# Minibinder edits against a bacterial nucleotidyl transferase domain-containing protein

Target sequence: MTYIILVAGKGTRLQPLTINYPKTLYRLNDHDTVIQRMVKLIKKHDPEAEIVLVTGFLHEKIEKGIEGVTFIYNPFYAVTNSIASLWFARDYLERDHVTIINGDVIMSDKLVKEVLCRKTEGALVLFDSSVKKNGDYNVSTMEDKVVVMSKQLEEYDGEYAGVVKMDRQAAAQFKEAMQEMLEHGLFDQWYEDALVQMIFSNNFILNHIDIKEYEWIEVDSVRDLVVAKKIARD

Starting binder: MEGMTNDQAAEYINYLVEKYVIAKQDAEENGDDLDEAERLKRKAEEGIKELSERGVSEKIREKLEDYREILQ

Co-folded model of the target and the binder:
């Protein structure tokens, strides 16, 4: 399968104490950074994986020690967001099975094996239904369908886990939606915003997999790093 | 941390701990001395001590324990 991992970002724009260091460069142990571990786990559970890293800020440090992947550099990382970064890898949206992964997400070995490396039909997101309060980017569902995703939901069914999986037909529709947004100058949007627009504008069916029974975390703070190191112990 | 709320102080300490992690990783990778990492560690430890002596919530106490774990 094809995996596109987004590691181009440098930090949040809204925090007064900003650290210009990609979270994916934090070491989880003596051997691996966040990104090095993710690449190793994908190769372990999908030996035929086509892995694409979309890089930007500190790309040479991120690329160090990683072999057998394709690197794509977004030189506009400082003035664009993830929709633009993913567009640099747009040719890989023409594969039969495409998984898009936010680069600061850590998953247990079991989650990578049983969910991340699973072939799926249609389009779906990973979300954690145990998160009912204080989620960052949240998901409202109706049965097996996603109704909306946003940071601004007052009520929601879980937290988005930074992963989208698509088959060829879904990925083609997604590529078209992204192209339309970018042609209108929307370079500072997340790629997930294109999925949300497709639900509302095109009657696009987006499903979900609930990962509440698995260990995962998105690294944003020291507490997250403590948890990430525990998950990485296998 | 004078004039900070408990939440602002915890966020400032988080910033110091992350700077420590980066400084330590960079120094070890390049074979450089650990002076900057040790300076940041001591500054973070001072902040942790000061904040822990306030009447802080359980949520903040848990953050302070996470900071101590990374700094050790």
């Amino acid at each position: 399968m094809t995996y596109i991992i987004l590691v181009a970002g440098k930090g949040t724009r809204l925090q007064p104490l900003t650290i210009n260091y990609p979270k994916t460069l934090y070491r989880l142990n003596d051997h691996d950074t966040v990104i090095q571990r993710m690449v190793k786990l994908i190769k372990k559970h999908d030996p035929e994986a086509e892995i694409v890293l979309v890089t930007g800020f500190l790309h040479e440090k991120i690329e160090k020690g990683i072999e057998g992947v394709t690197f794509i550099y977004n030189p506009f990382y400082a003035v664009t967001n993830s929709i633009a970064s993913l567009w640099f890898a747009r040719d890989y949206l023409e594969r039969d099975h495409v998984t898009i992964i936010n680069g600061d997400v850590i998953m247990s070995d079991k989650l990578v094996k049983e969910v991340l490396c699973r072939k799926t039909e249609g389009a779906l997101v990973l979300f954690d239904s145990s998160v009912k309060k204080n989620g960052d980017y949240n998901v409202s569902t109706m049965e097996d369908k996603v109704v909306v995703m946003s940071k601004q939901l007052e009520e929601y069914d879980g937290e988005y886990a930074g992963v989208v999986k698509m088959d060829r037909q879904a990925a083609a529709q997604f590529k078209e939606a992204m192209q339309e947004m970018l042609e209108h100058g929307l370079f500072d949007q997340w790629y997930e915003d294109a999925l949300v627009q497709m639900i509302f504008s095109n009657n696009f069916i987006l499903n979900h997999i609930d990962i509440k029974e698995y260990e995962w975390i998105e690294v944003d703070s020291v507490r997250d790093l403590v948890v990430a190191k525990k998950i990485a112990r296998d | 941390m004078e004039g900070m709320t408990n939440d602002q102080a915890a966020e400032y300490i988080n910033y110091l701990v992350e700077k420590y992690v980066i400084a330590k990783q960079d120094a070890e990778e390049n074979g450089d001395d650990l002076d900057e990492a040790e300076r940041l560690k001591r500054k973070a430890e001072e902040g942790i001590k000061e904040l822990s002596e306030r009447g802080v919530s359980e949520k903040i106490r848990e953050k302070l324990e996470d900071y101590r774990e990374i700094l050790q």

Every structure and outcome here is a computed view of the interface, not a laboratory measurement.

1. Lys19Arg + Val21Glu, computed against the starting binder as the first reference, is strongly negative for binding. In the binder's first helix, Lys19 rests against target Ile19, and Val21 against target Tyr26 and Leu225. The mutant has no reliable placement on the target. A charge at the greasy Val21 site is a plausible cause, but the edits are not separated.

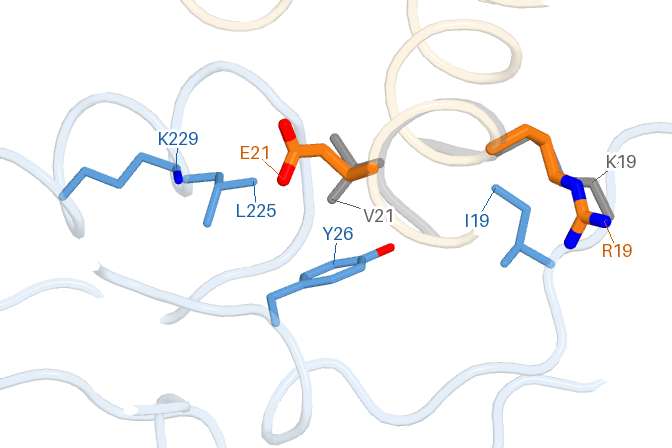
Val21Glu and Lys19Arg near target Ile19, Tyr26, Leu225 and Lys229, with old side chains gray, new ones orange and target residues blue. Dashes in these pictures mark polar contacts in a single prediction; the text counts only contacts that most of the models share.

2. Provided Gln25Val is present, the binder's hold is predicted to loosen sharply. Gln25, also in helix 1, hydrogen-bonds to the backbone of target Leu25 and Arg27 and lies against target Tyr26 and Arg27. Valine is shorter and has no amide, which probably explains why no dependable complex emerges.

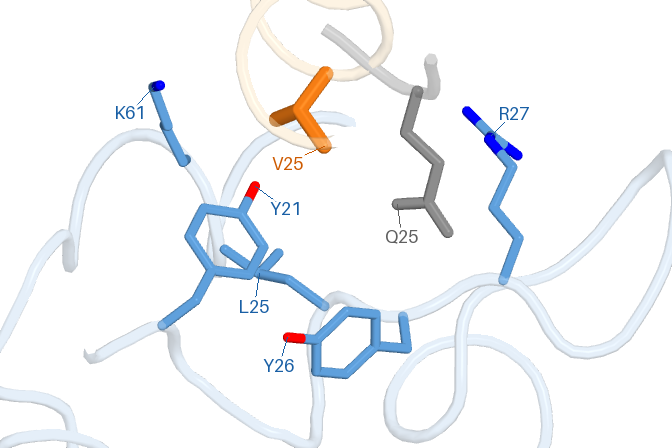
Gln25Val with target Tyr21, Leu25, Tyr26, Arg27 and Lys61.

3. Note on Tyr12Leu + Ile22Val: predicted binding goes far down. Tyr12 sits against target Leu17, which leucine only grazes. Ile22 spans the target's loop residues Tyr21 and Tyr26, while valine reaches just Tyr21. Binder Glu18 also loses its polar links to target Lys23 and Tyr26. Together, the smaller side chains seem to leave the loops poorly covered.

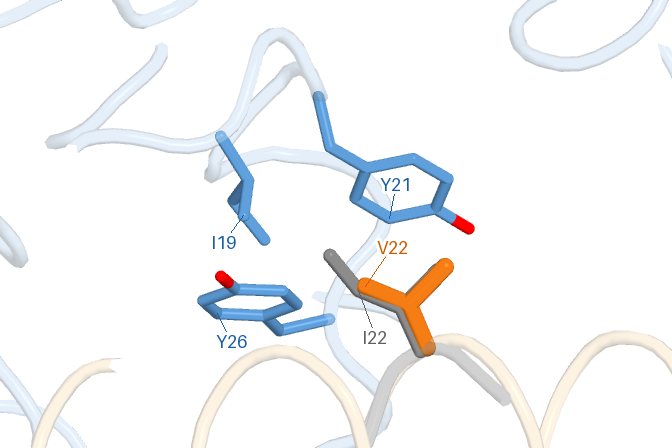
Ile22Val with target Ile19, Tyr21 and Tyr26.

4. Asp32Glu, computed against the reference, is positive for binding. This binder loop position makes no lasting contact with the target as either residue, so the contacts do not explain the gain. The mutant becomes the reference.

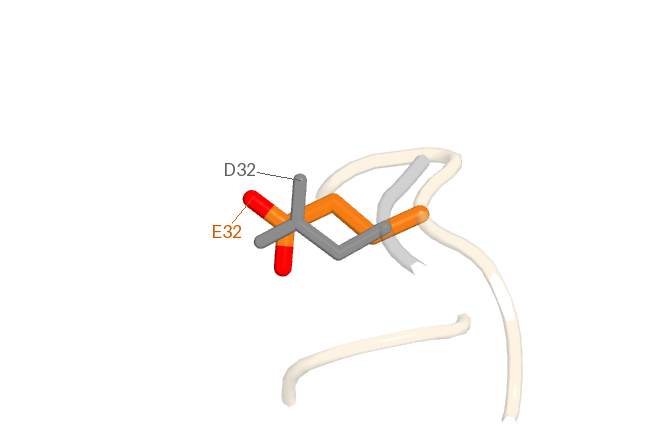
Asp32Glu, with no target residue near enough to draw.

5. With Glu18Gly + Asp26Glu, the modelled hold loosens greatly. Glu18 lies against target Ile19, Tyr26 and Val222, forms a salt bridge with target Lys23 and hydrogen-bonds to Tyr26. Glycine only brushes target Leu14, and binder Tyr15 and Lys19 come away from target Ile19. Glu26 keeps the aspartate's salt bridge to target Lys61 and adds a hydrogen bond to target Tyr21. Glycine, which empties a central site and favors helices poorly, is the likelier cause.

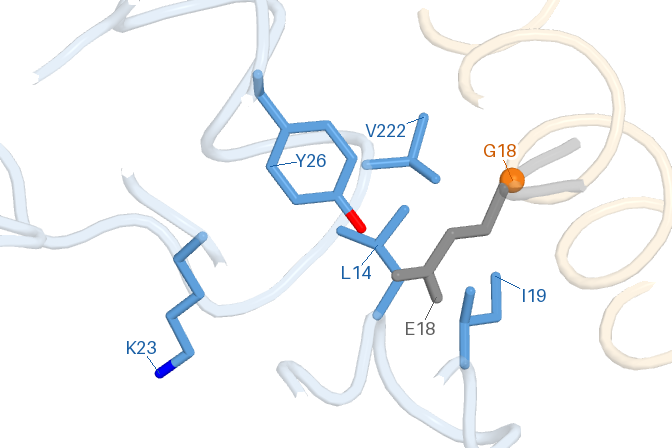
Glu18Gly with target Leu14, Ile19, Lys23, Tyr26 and Val222.

6. Note on Lys19Arg: predicted binding stays about where it is, and the reference is kept. Arginine leans on target Ile19 as lysine does, both offering a long stem and a positive tip. Elsewhere, binder Glu11 gains a salt bridge to target Arg13 while binder Glu18 stops lying against target Tyr26. This tolerance points toward Val21Glu as the main problem in mutant 1.

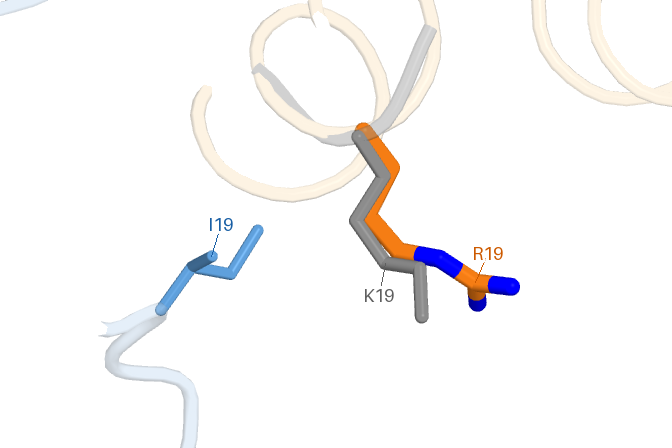
Lys19Arg with target Ile19.

7. Tyr12Met + Glu18Ile, computed against the reference, is negative for binding. Met12 preserves the contact with target Leu17. Ile18 touches target Leu14, Ile19, Tyr26 and Val222 but gives up the glutamate's salt bridge and hydrogen bond. A stiff, branched side chain may suit this site poorly, though the lost ring at position 12 could also matter.

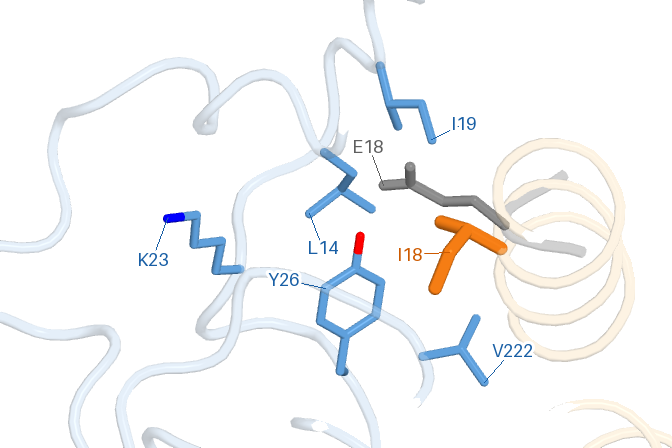
Glu18Ile with target Leu14, Ile19, Lys23, Tyr26 and Val222.

8. Provided Glu18Met + Glu69Trp is present, the hold is expected to tighten. Met18 also forgoes the glutamate's polar bonds, but it keeps target Ile19, Tyr26 and Val222 and reaches Leu225. In binder helix 3, Glu69 meets only target Val226, whereas tryptophan extends to target Lys229 and Lys230. Either the flexible methionine or the broad ring could help by burying more nonpolar surface. Both edits enter the reference.

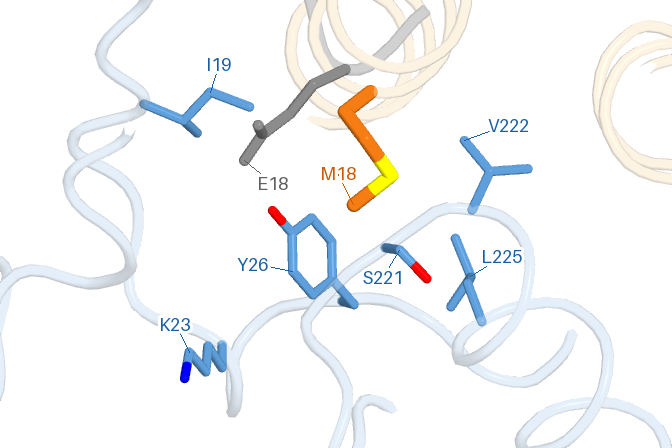
Glu18Met with target Ile19, Lys23, Tyr26, Ser221, Val222 and Leu225.

9. Note on Tyr12Glu + Gln25Ala: modelled binding goes down. Position 12 only skims target Leu17 before and after. In this reference, Gln25 hydrogen-bonds to target Tyr21 as well as to the Leu25 and Arg27 backbone, and alanine retains only a touch on target Arg27. Binder Glu29 also loses its salt bridge to target Lys61. The missing amide is the more likely explanation.

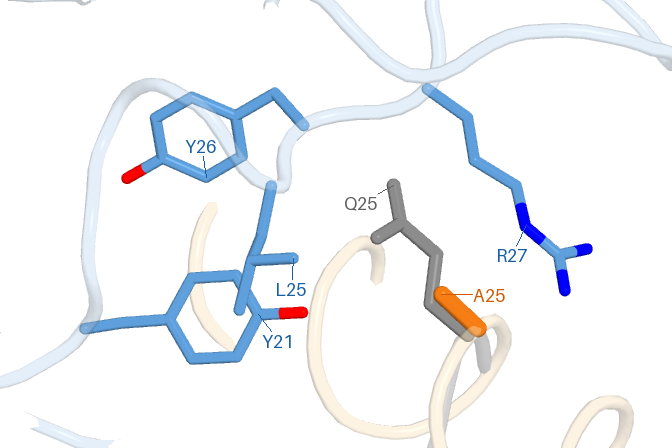
Gln25Ala with target Tyr21, Leu25, Tyr26 and Arg27.

10. Asn14Asp + Val21Ile, computed against the reference, is negative for binding. In helix 1, Asp14 gains a salt bridge to target Arg13 and stays against target Val222, but lacks the asparagine's hydrogen bond to that residue's backbone. Ile21 keeps target Tyr26 and loses Leu225, while binder Ile70 parts from target Val222 and Leu225. The extra bulk at 21 may push the binder off this target helix.

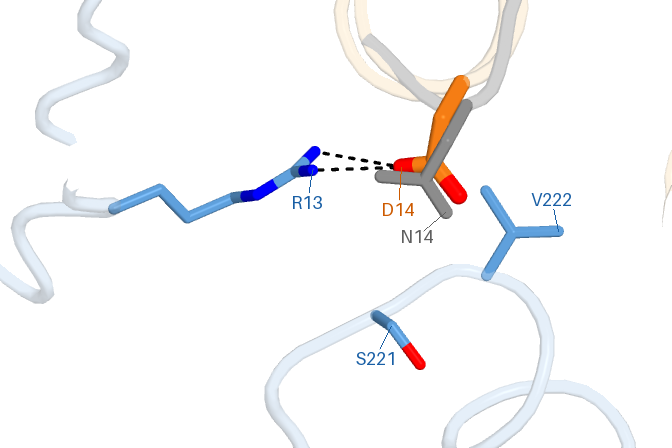
Asn14Asp with target Arg13, Ser221 and Val222.

11. With Gln25Trp + Asp26Ile, the predicted hold loosens. Tryptophan still lies along target Tyr26 and Arg27 but makes none of the glutamine's hydrogen bonds. Ile26 trades the salt bridge to target Lys61 for contact with target Tyr21, and binder Val21 loses target Tyr26 and Leu225. Nonpolar bulk appears to be a poor substitute along this polar stretch.

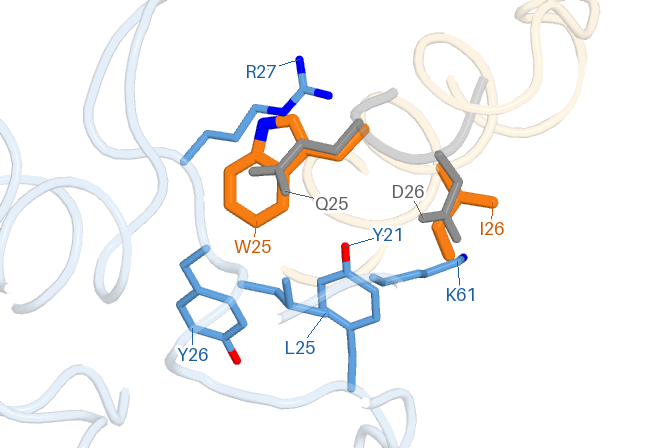
Gln25Trp and Asp26Ile with target Tyr21, Leu25, Tyr26, Arg27 and Lys61.

12. Note on Val21Glu + Asp66Glu: predicted binding goes down. Glu21 stays against target Leu225 and pairs with target Lys229, but lets go of target Tyr26. In helix 3, Glu66 keeps the aspartate's salt bridge to target Arg223 and loses target Val226. The new ion pair apparently cannot repay the lost nonpolar contact. The complex persists, so the collapse in mutant 1 may also depend on the surrounding sequence.

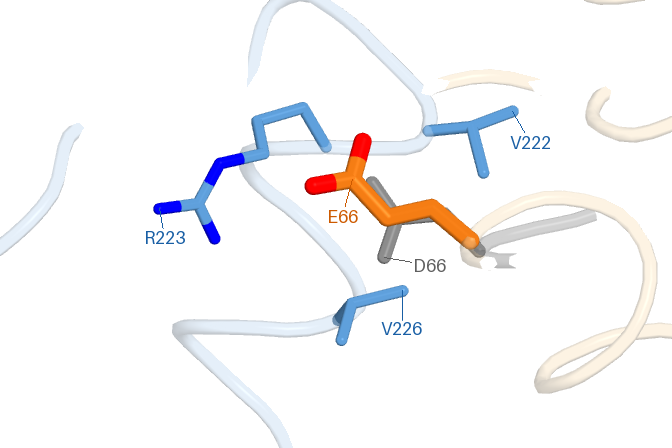
Asp66Glu with target Val222, Arg223 and Val226.

13. Ile22Glu, computed against the reference, is roughly flat for binding and is not carried forward. Glutamate keeps the isoleucine's contacts with target Tyr21 and Tyr26 and adds a hydrogen bond to Tyr26. Losses elsewhere may offset this: binder Tyr15 and Met18 leave target Ile19, and binder Glu29 leaves target Lys61.

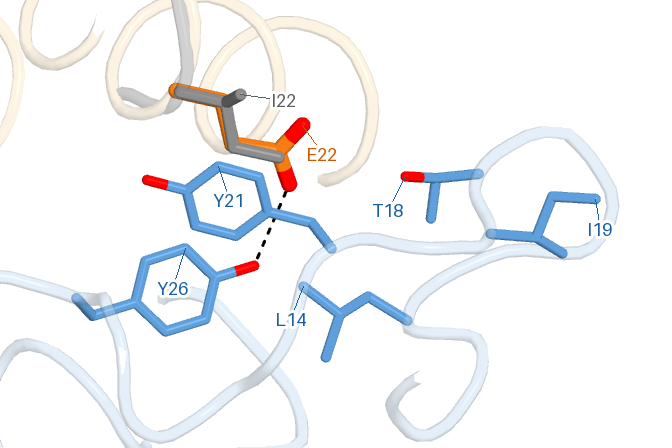
Ile22Glu with target Leu14, Thr18, Ile19, Tyr21 and Tyr26.

14. Provided Val21Arg is present, the modelled hold loosens drastically. The valine's contacts with target Tyr26 and Leu225 disappear, and the binder sits differently, with arginine just grazing target Leu186. A long, charged side chain probably cannot fit the snug site that valine occupies.

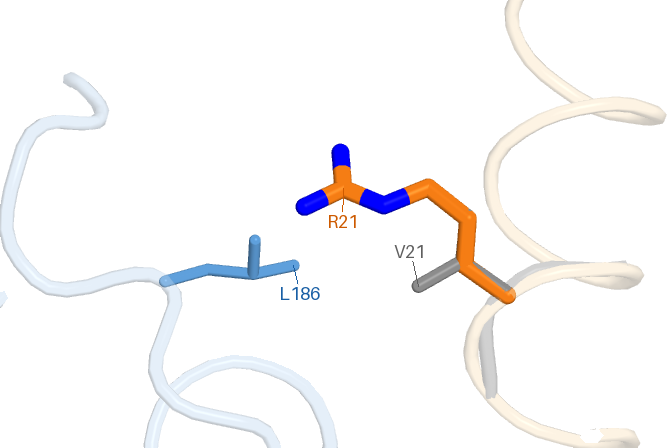
Val21Arg with target Leu186, the reference binder overlaid on the mutant's model.

15. Note on Gln25Arg + Asp26Ser: predicted binding goes far down. The edits remove the amide that bonds to the target backbone and the acid that pairs with target Lys61, and no trustworthy arrangement results. Repulsion between the new arginine and target Arg27 or Lys61 may add to the cost.

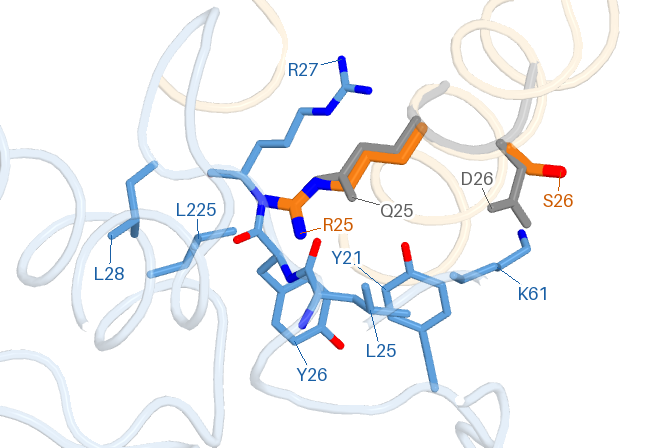
Gln25Arg and Asp26Ser overlaid on the reference's model, with target Tyr21, Leu25, Tyr26, Arg27, Leu28, Lys61 and Leu225.

16. Asn14Asp + Tyr67Phe, computed against the reference, is positive for binding. Asp14 again pairs with target Arg13, this time keeping the backbone hydrogen bond to target Val222 and also touching Ser221. In helix 3, Phe67 meets target Val222 as tyrosine does, without the polar hydroxyl. Neither edit is isolated, though the contrast with mutant 10 casts suspicion on Val21Ile there. This mutant becomes the reference.

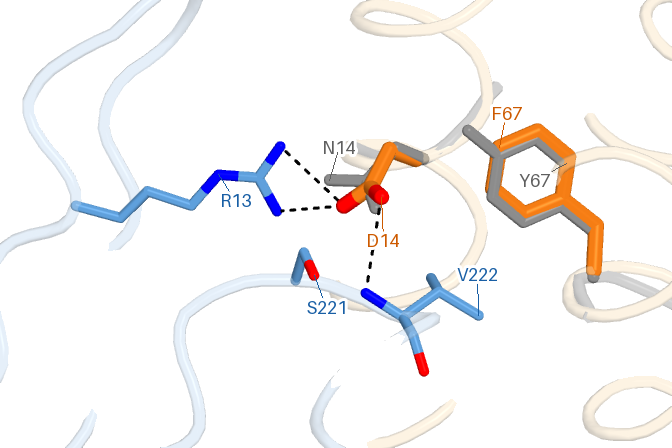
Asn14Asp and Tyr67Phe with target Arg13, Ser221 and Val222.

17. With Met18Arg + Gln25Arg, the hold is predicted to loosen severely. Met18's contacts with target Tyr26, Val222 and Leu225 and Gln25's hydrogen bonds give way to a binder with no credible position. Both edits bring positive charge to a surface already rich in it, and either could be responsible.

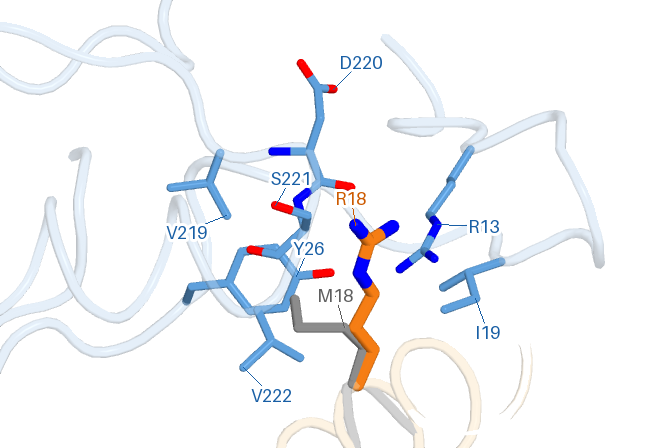
Met18Arg overlaid on the reference's model, with target Arg13, Ile19, Tyr26, Val219, Asp220, Ser221 and Val222.

18. Note on Glu11Val + Glu62Asp: modelled binding goes far down. In helix 1, Glu11 forms a salt bridge with target Arg13, whereas valine only skims target Gln15 and Pro16. In helix 3, Glu62 pairs with target Arg223, which the shorter aspartate does not steadily reach. Binder Tyr12 also leaves target Leu17. These outlying ion pairs may help seat the binder, though their separate worth is unknown.

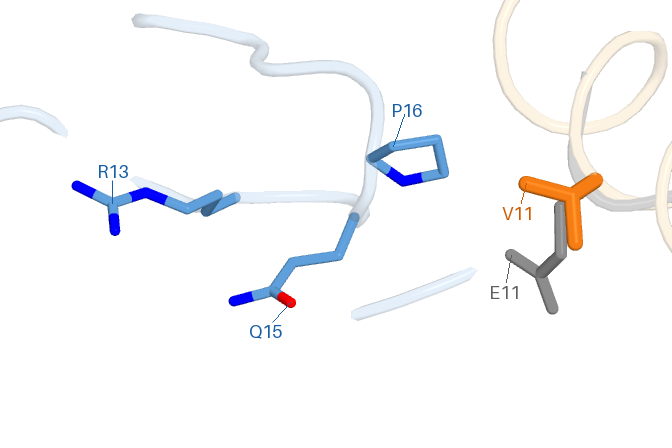
Glu11Val with target Arg13, Gln15 and Pro16.

The best design is mutant 16, which carries Asn14Asp + Glu18Met + Asp32Glu + Tyr67Phe + Glu69Trp. It is predicted to bind far better than the starting binder, with a confidently modelled interface.

Final binder: MEGMTNDQAAEYIDYLVMKYVIAKQDAEENGEDLDEAERLKRKAEEGIKELSERGVSEKIREKLEDFRWILQ

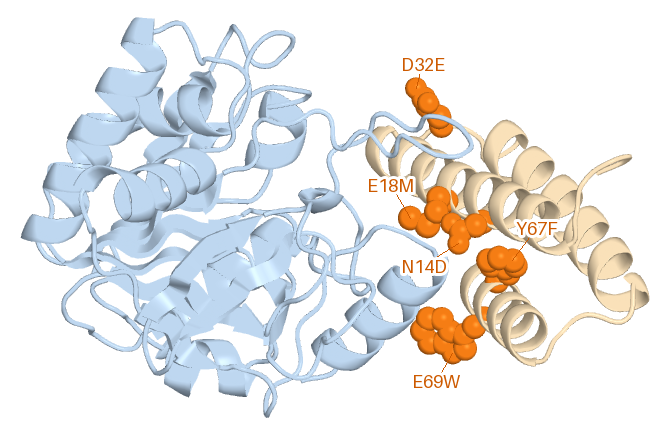
The whole final complex, with the target pale blue, the binder pale orange and side chains that differ from the start as orange spheres.

The predictions favor a nonpolar center over target Tyr26 and the helix bearing Val222, Leu225 and Val226. The binder supplies it with a compact valine at 21, a flexible methionine at 18, and Val17, Phe67, Trp69 and Ile70. Binder Tyr12 and Tyr15 cover target Leu17 and Ile19. Position 19 accepts lysine or arginine, and position 22 accepts isoleucine or glutamate, both able to reach target Tyr21 and Tyr26.

Binder position 25 favors glutamine, whose amide bonds to the target backbone; every mutant replacing it is predicted to bind less well. Around the center, acids meet the target's basic residues: binder Glu11 and Asp14 pair with Arg13, Asp26 and Glu29 with Lys61, Glu28 with Arg27, and Glu62 and Asp66 with Arg223. Glu32 is also favored, for no evident reason.

The predictions argue against charge or extra bulk at binder position 21, glycine, isoleucine or arginine at 18, and removing or shortening the outlying acids. Much of this evidence comes from paired edits, so the clearest lessons are to keep Val21 and Gln25.